# Fitting a helical minibinder to a DUF2384 protein

A surface rich in tryptophan, phenylalanine, methionine and branched aliphatic side chains, with charged groups among them, poses a problem of both shape and polarity. A binder has to cover the greasy parts without crowding them or stranding a charge away from water. Here that surface belonged to a DUF2384 domain-containing protein from Thermomonas, and the binder was a 63-residue miniprotein that approached it with two helices.

Target sequence, possibly one domain of the protein: MQTLADAIFQMNLARRAHEKASHEVWLCLLATCPEVRAVLDEWAMPEQKAARWFCDPHFDGGAKSAAELFQEGRASEVMMRIGQIAHGIY

Starting binder: QKLRIRLSEKAADESFAAMLVFFIAFYRAEERNGGGSPEEQKKLRSMYDLPQEYFRIMRRRRQ

All structures and effects below are model predictions, untested by experiment. Each step substituted residues in the binder and was compared with the working design, the best one up to that point.

## Step 1: Ala17 to Gly, Met19 to Val, Phe22 to Tyr, Ala25 to Glu

In the first helix, Ala17 touched target Trp43, Met19 lay against Trp53, Ile82 and Ile85, Phe22 sat among Trp26, Ala50, Trp53 and Phe54, and Ala25 met Glu35, Val36 and Val39. Computed binding went down sharply, and the model could not place the variant reliably. Glycine may have loosened the helix, or the added hydroxyl and carboxylate may have disrupted packing, but the causes could not be separated.

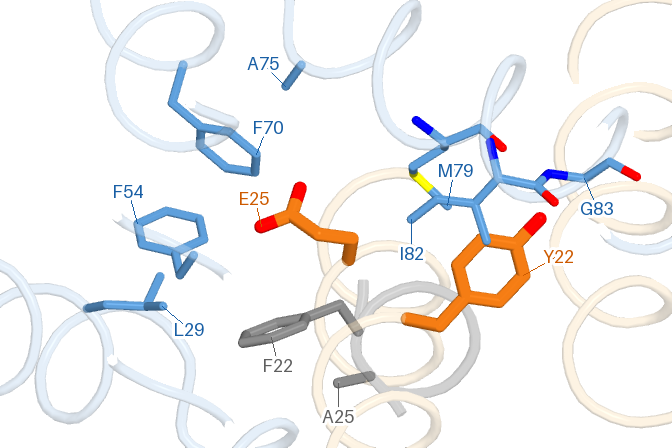
Phe22 to Tyr and Ala25 to Glu, overlaid on the earlier pose with target Leu29, Phe54, Phe70 and Met79; old side chains are gray, new ones orange and target residues blue. Each close-up shows one of several predicted models, with close polar atoms joined by dashes; only those that persist from model to model count as bonds in the text.

## Step 2: Glu40 to Ala

Glu40, in the second helix, only grazed target Ser76 and Met80. Predicted binding was essentially unchanged, so the substitution was not kept. Alanine made no lasting contact, and the glutamate had probably contributed little.

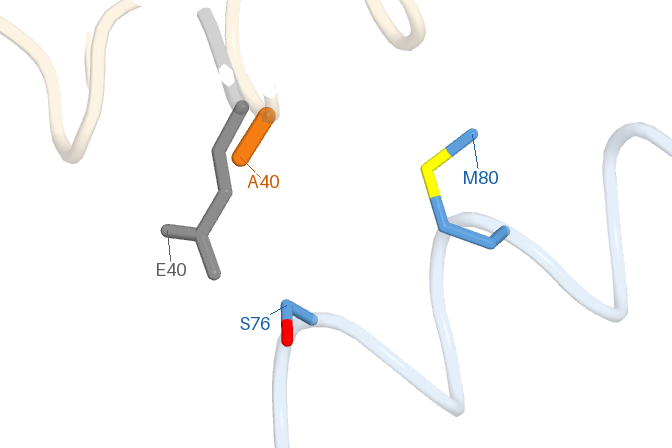
Glu40 to Ala, with target Ser76 and Met80.

## Step 3: Met19 to Glu, Phe22 to Met, Phe23 to Leu, Glu30 to Arg

Met19 and Phe22 flanked target Trp53, Phe23 covered Met79 and Ile82, and Glu30 brushed Met79. The variant was about level by the score and was set aside.

The binder shifted. Glu19 formed a salt bridge with target Arg81, Met22 stayed beside Trp26 and Trp53, Leu23 met Val78, Arg81 and Ile82, and Arg30 rested on Met79. Methionine and leucine presumably preserved enough hydrophobic bulk, although gains and losses may have cancelled.

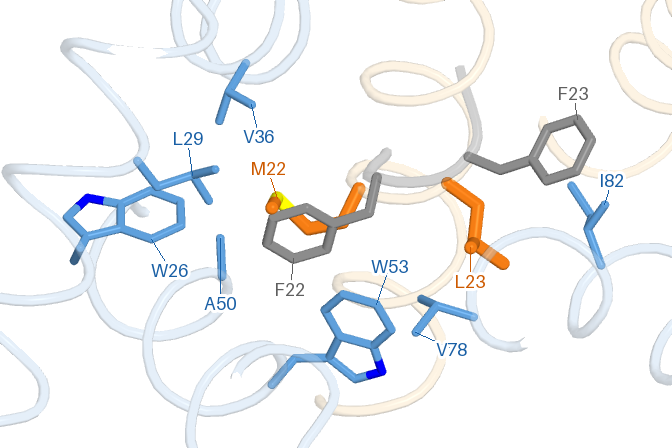
Phe22 to Met and Phe23 to Leu, with target Trp26, Trp53, Val78 and Ile82.

## Step 4: Arg6 to Gln, Arg28 to Lys, Glu30 to Met, Met47 to Ser

Arg6, in a loop, had no stable partner, and Glu30 skimmed target Met79. Arg28 touched Glu35 and Val39 and paired with Glu42, while Met47 spanned Met80, Gly83 and Gln84. Together, these substitutions were expected to hurt binding.

Lys28 retained only Glu35, Ser47 reached only Gly83, and neither Gln6 nor Met30 engaged the target. The lost salt bridge and thinner packing were both plausible causes.

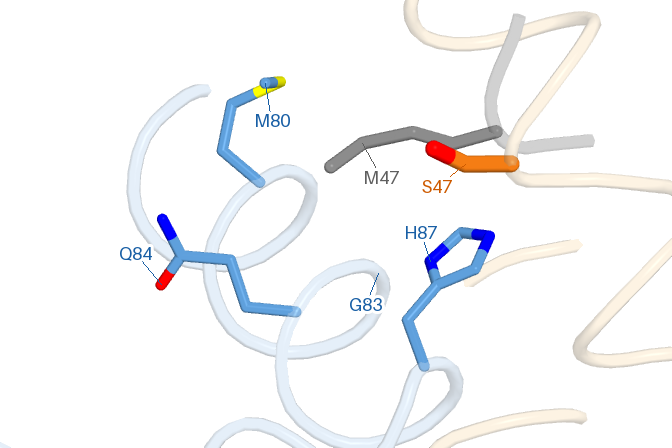
Met47 to Ser, with target Met80, Gly83, Gln84 and His87.

## Step 5: Phe23 to Asp

The ring of Phe23 rested on target Met79 and Ile82. With aspartate there, computed binding fell steeply, and no dependable pose emerged. A short carboxylate is costly to strip of water, and this nonpolar patch probably offered nothing in return.

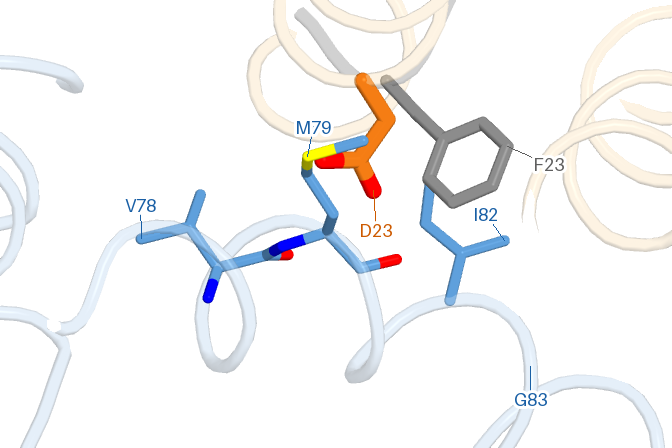
Phe23 to Asp, with target Val78, Met79, Ile82 and Gly83.

## Step 6: Phe22 to Trp, Arg32 to Lys

Phe22 occupied the aromatic cluster of target Trp26, Trp53 and Phe54, and Arg32 formed a salt bridge with Glu35. This variant was far inferior by the score, with its placement uncertain. The indole may have been too bulky, or lysine a poor stand-in for arginine; neither was tried alone.

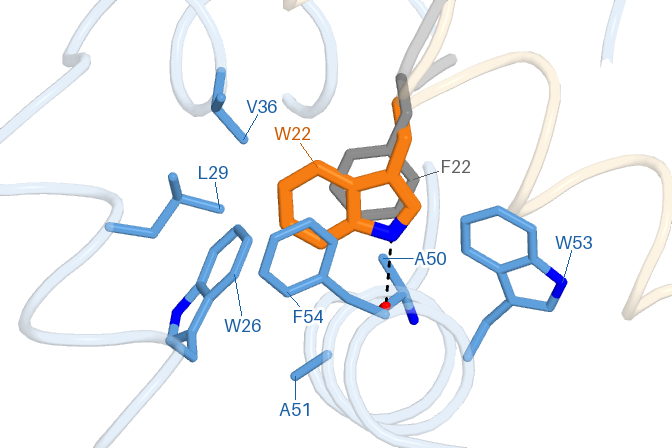
Phe22 to Trp, with target Trp26, Ala50, Trp53 and Phe54.

## Step 7: Phe16 to Ser

Phe16 lay over target Ile85 and Ala86. Serine was expected to hurt binding badly, and the model found no convincing complex. A small polar side chain likely left this hydrophobic patch uncovered.

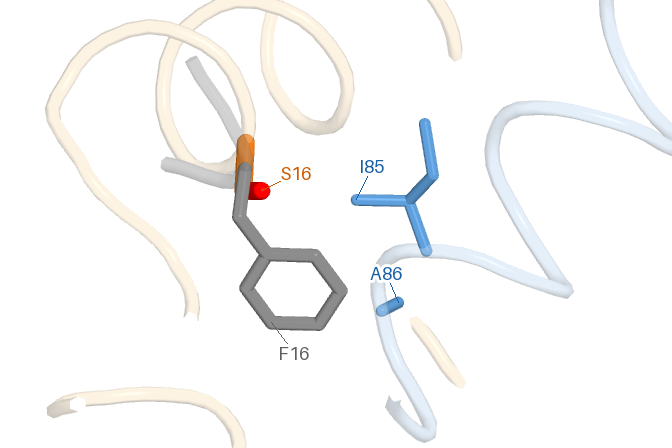
Phe16 to Ser, with target Ile85 and Ala86.

## Step 8: Ala25 to Lys, Glu40 to Ala

Ala25 nestled against target Glu35, Val36 and Val39, while Glu40 hardly reached Ser76 and Met80. Computed binding went down heavily, leaving no trustworthy pose. Since Glu40 to Ala had been neutral alone, lysine was the likely cause. Both charges had now fared poorly at position 25, suggesting little room for a long, charged side chain.

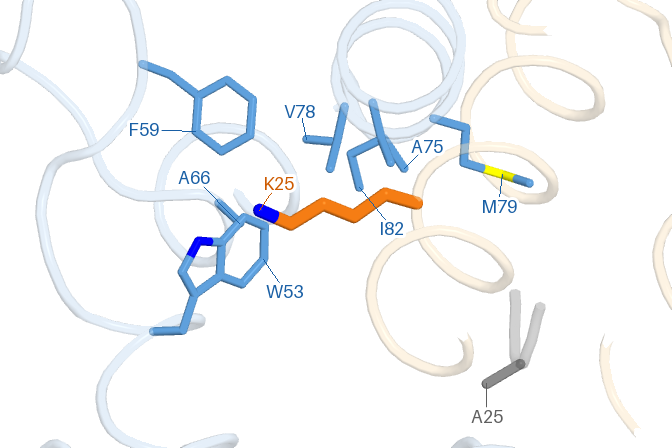
Ala25 to Lys, overlaid on the earlier pose with target Trp53, Val78, Met79 and Ile82.

## Step 9: Ala29 to Trp

Ala29, late in the first helix, touched only target Glu35. Computed binding went up, and this variant became the working design.

Trp29 kept that contact and extended to target Cys33 and Phe70, probably covering surface that a methyl group could not reach. Binder Glu30 also gained hydrogen bonds to target Ser76, although some contacts near the other end of the helix disappeared.

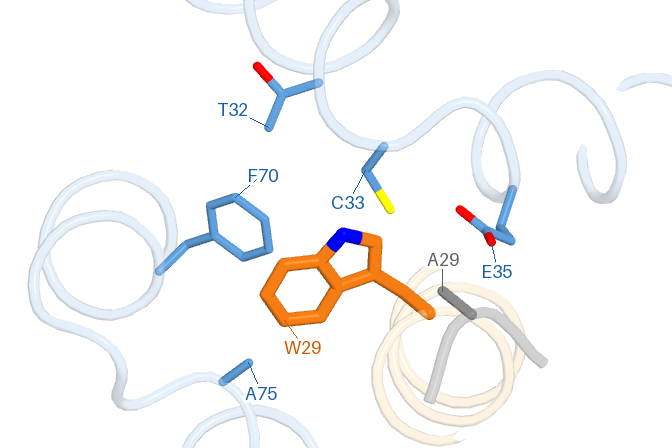
Ala29 to Trp, with target Cys33, Glu35 and Phe70.

## Step 10: Phe22 to Val, Phe23 to Met, Arg28 to His, Glu30 to Leu

Phe22 filled the aromatic cluster, and Phe23 covered target Met79, Ile82 and Gly83. Arg28 paired with Glu42, and Glu30 hydrogen-bonded to Ser76. The variant was inferior by the score and was dropped.

Val22 no longer reached target Trp26 or Ala50, and Met23 lost Gly83. His28 gave up the salt bridge, and Leu30 touched Ala75 and Ser76 without hydrogen bonding. Any of these losses could have contributed.

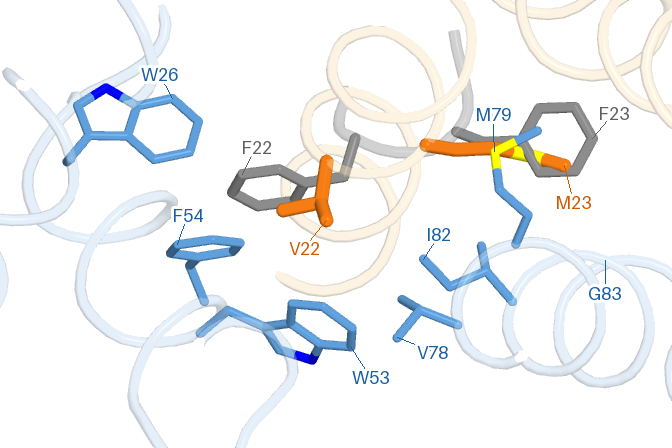
Phe22 to Val and Phe23 to Met, with target Trp26, Trp53, Phe54, Met79 and Ile82.

## Step 11: Arg32 to Asp

Arg32 held its salt bridge to target Glu35. Reversing the charge sent computed binding far down, and the binder had no well-defined position. Aspartate presumably replaced attraction with repulsion, although the lysine variant in step 6 left open whether positive charge alone would suffice.

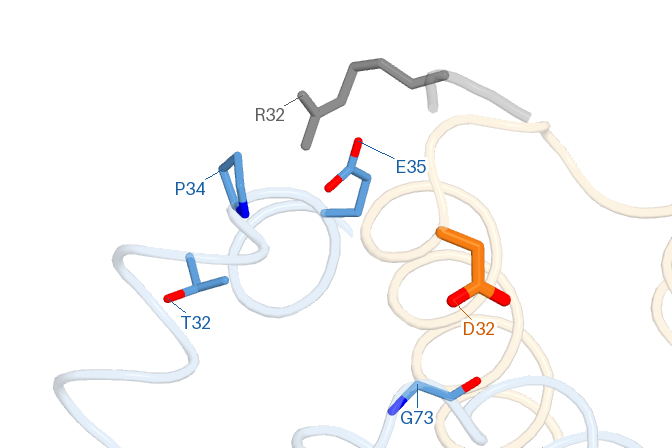
Arg32 to Asp, overlaid on the earlier pose with target Thr32, Pro34 and Glu35.

## Step 12: Ala18 to Tyr, Leu20 to Met

Ala18 now touched target Ala50, while Leu20 had only glancing contact with Trp43, Ile82 and Ala86. The pair was expected to help binding, and both were carried forward.

Tyr18 spread across target Leu40, Met45, Lys49, Ala50 and Trp53 and hydrogen-bonded to the backbone of Pro46. Met20 remained marginal. The contacts pointed to the tyrosine filling unused space, but it was never tried separately.

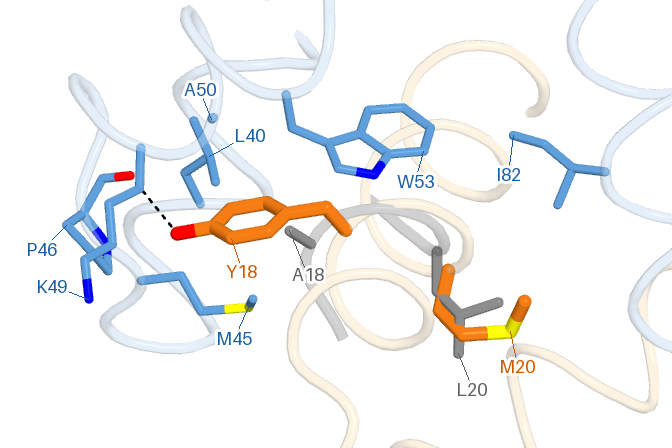
Ala18 to Tyr and Leu20 to Met, with target Met45, Pro46, Lys49, Trp53 and Ile82.

## Step 13: Phe23 to Thr

Phe23 still leaned on target Met79 and Ile82. Threonine proved much inferior by the score. It kept Met79 but lost Ile82, and binder Glu30 lost its hydrogen bond to the backbone of target Ser76. Threonine was probably too short and polar for a place where leucine had been tolerated in combination.

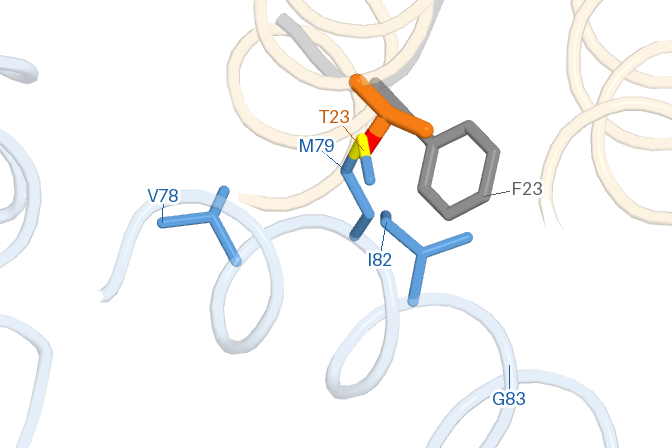
Phe23 to Thr, with target Val78, Met79, Ile82 and Gly83.

## Step 14: Phe16 to Met, Met19 to Pro, Gln52 to Phe, Phe55 to Leu

Phe16 touched target Ala86, and Met19 met Trp53, Ile82 and Ile85. In the second helix, Gln52 had no steady partner and Phe55 lay on Trp43. Computed binding went up, and all four entered the working design.

Met16 contacted target Ile85, Pro19 kept Trp53 and Ile82, Phe52 reached Trp43, and Leu55 touched Trp43 and Met45. Binder Met20 settled onto Ile82 and Ala86, while Tyr18 lost its hydrogen bond. Extra packing around Trp43 may have helped, and proline was perhaps tolerated because it lay near the start of its helix. No single substitution could be credited.

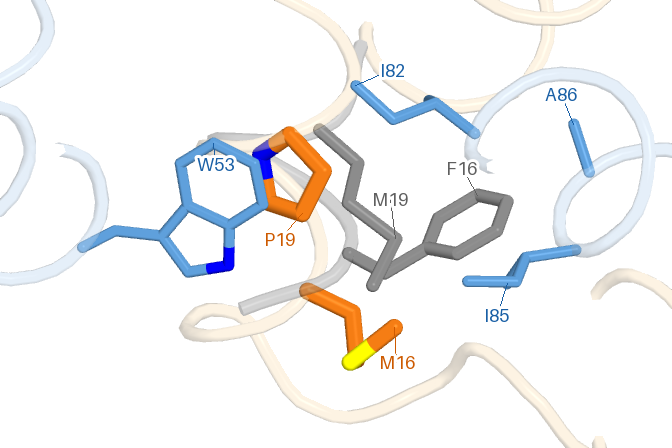
Met19 to Pro and Phe16 to Met, with target Trp53, Ile82, Ile85 and Ala86.

## Step 15: Phe23 to Thr

In this background, Phe23 contacted target Met79, Ile82 and Gly83. The substitution was again expected to hurt binding severely. Thr23 scarcely reached Met79 or Ile82, suggesting that the changes elsewhere had not removed the need for hydrophobic bulk here.

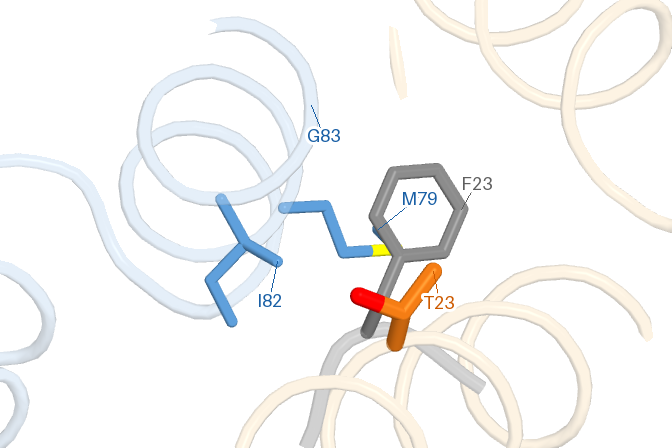
Phe23 to Thr, with target Met79, Ile82 and Gly83.

## Step 16: Lys10 to Ala, Phe23 to Thr

Lys10, in a loop, no longer had a stable partner, while Phe23 covered the same patch. Computed binding went down by a wide margin. Ala10 stayed clear of the target and Thr23 made only faint contact. Threonine alone had already caused a large drop, so it was the likely cause.

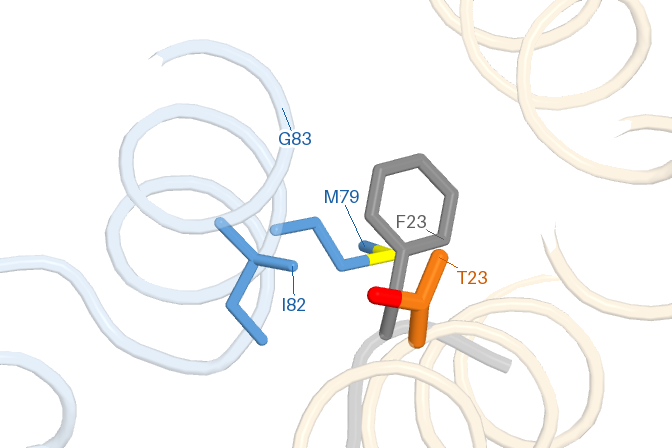
Phe23 to Thr, with target Met79, Ile82 and Gly83.

## The resulting design

The best design came from step 14 and combined Phe16 to Met, Ala18 to Tyr, Met19 to Pro, Leu20 to Met, Ala29 to Trp, Gln52 to Phe and Phe55 to Leu. It was far superior to the start by the score, with a confidently modelled interface.

Final binder: QKLRIRLSEKAADESMAYPMVFFIAFYRWEERNGGGSPEEQKKLRSMYDLPFEYLRIMRRRRQ

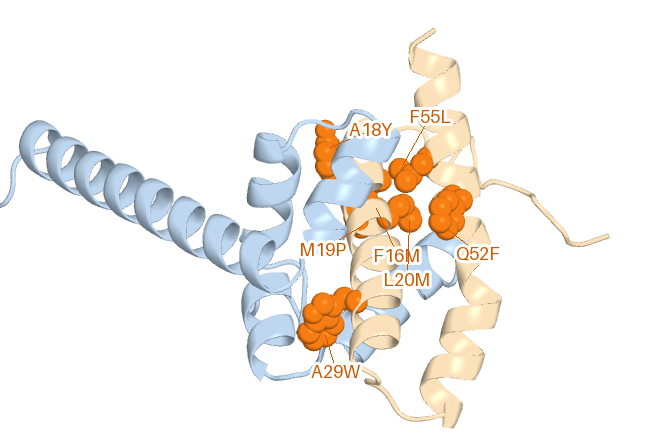
The whole final complex, with the target pale blue, the binder pale orange and side chains that differ from the start as orange spheres.

## What this target wants from a binder

The predictions favored a first helix with large hydrophobic side chains: Phe22 among target Trp26, Trp53 and Phe54, Phe23 on Met79 and Ile82, and phenylalanine or methionine at position 16 near Ile85 and Ala86. Binder Phe26, never varied, also covered target Phe54, Phe70 and Met79. Trp29 added predicted binding by itself, and Tyr18 did so in company with Met20.

The favored polar contacts joined binder Arg32 to target Glu35, Arg28 to Glu42 and Glu30 to Ser76, with the clearest evidence for Arg32. The second helix supplied nonpolar cover through Met47 on target Met80, and through Phe52 and Leu55 on Trp43.

The models argued against small polar residues at binder positions 16 and 23 and against an acid at 32. Less directly, because those substitutions came in groups, they favored keeping position 25 small and uncharged and avoiding tyrosine, tryptophan or valine at 22.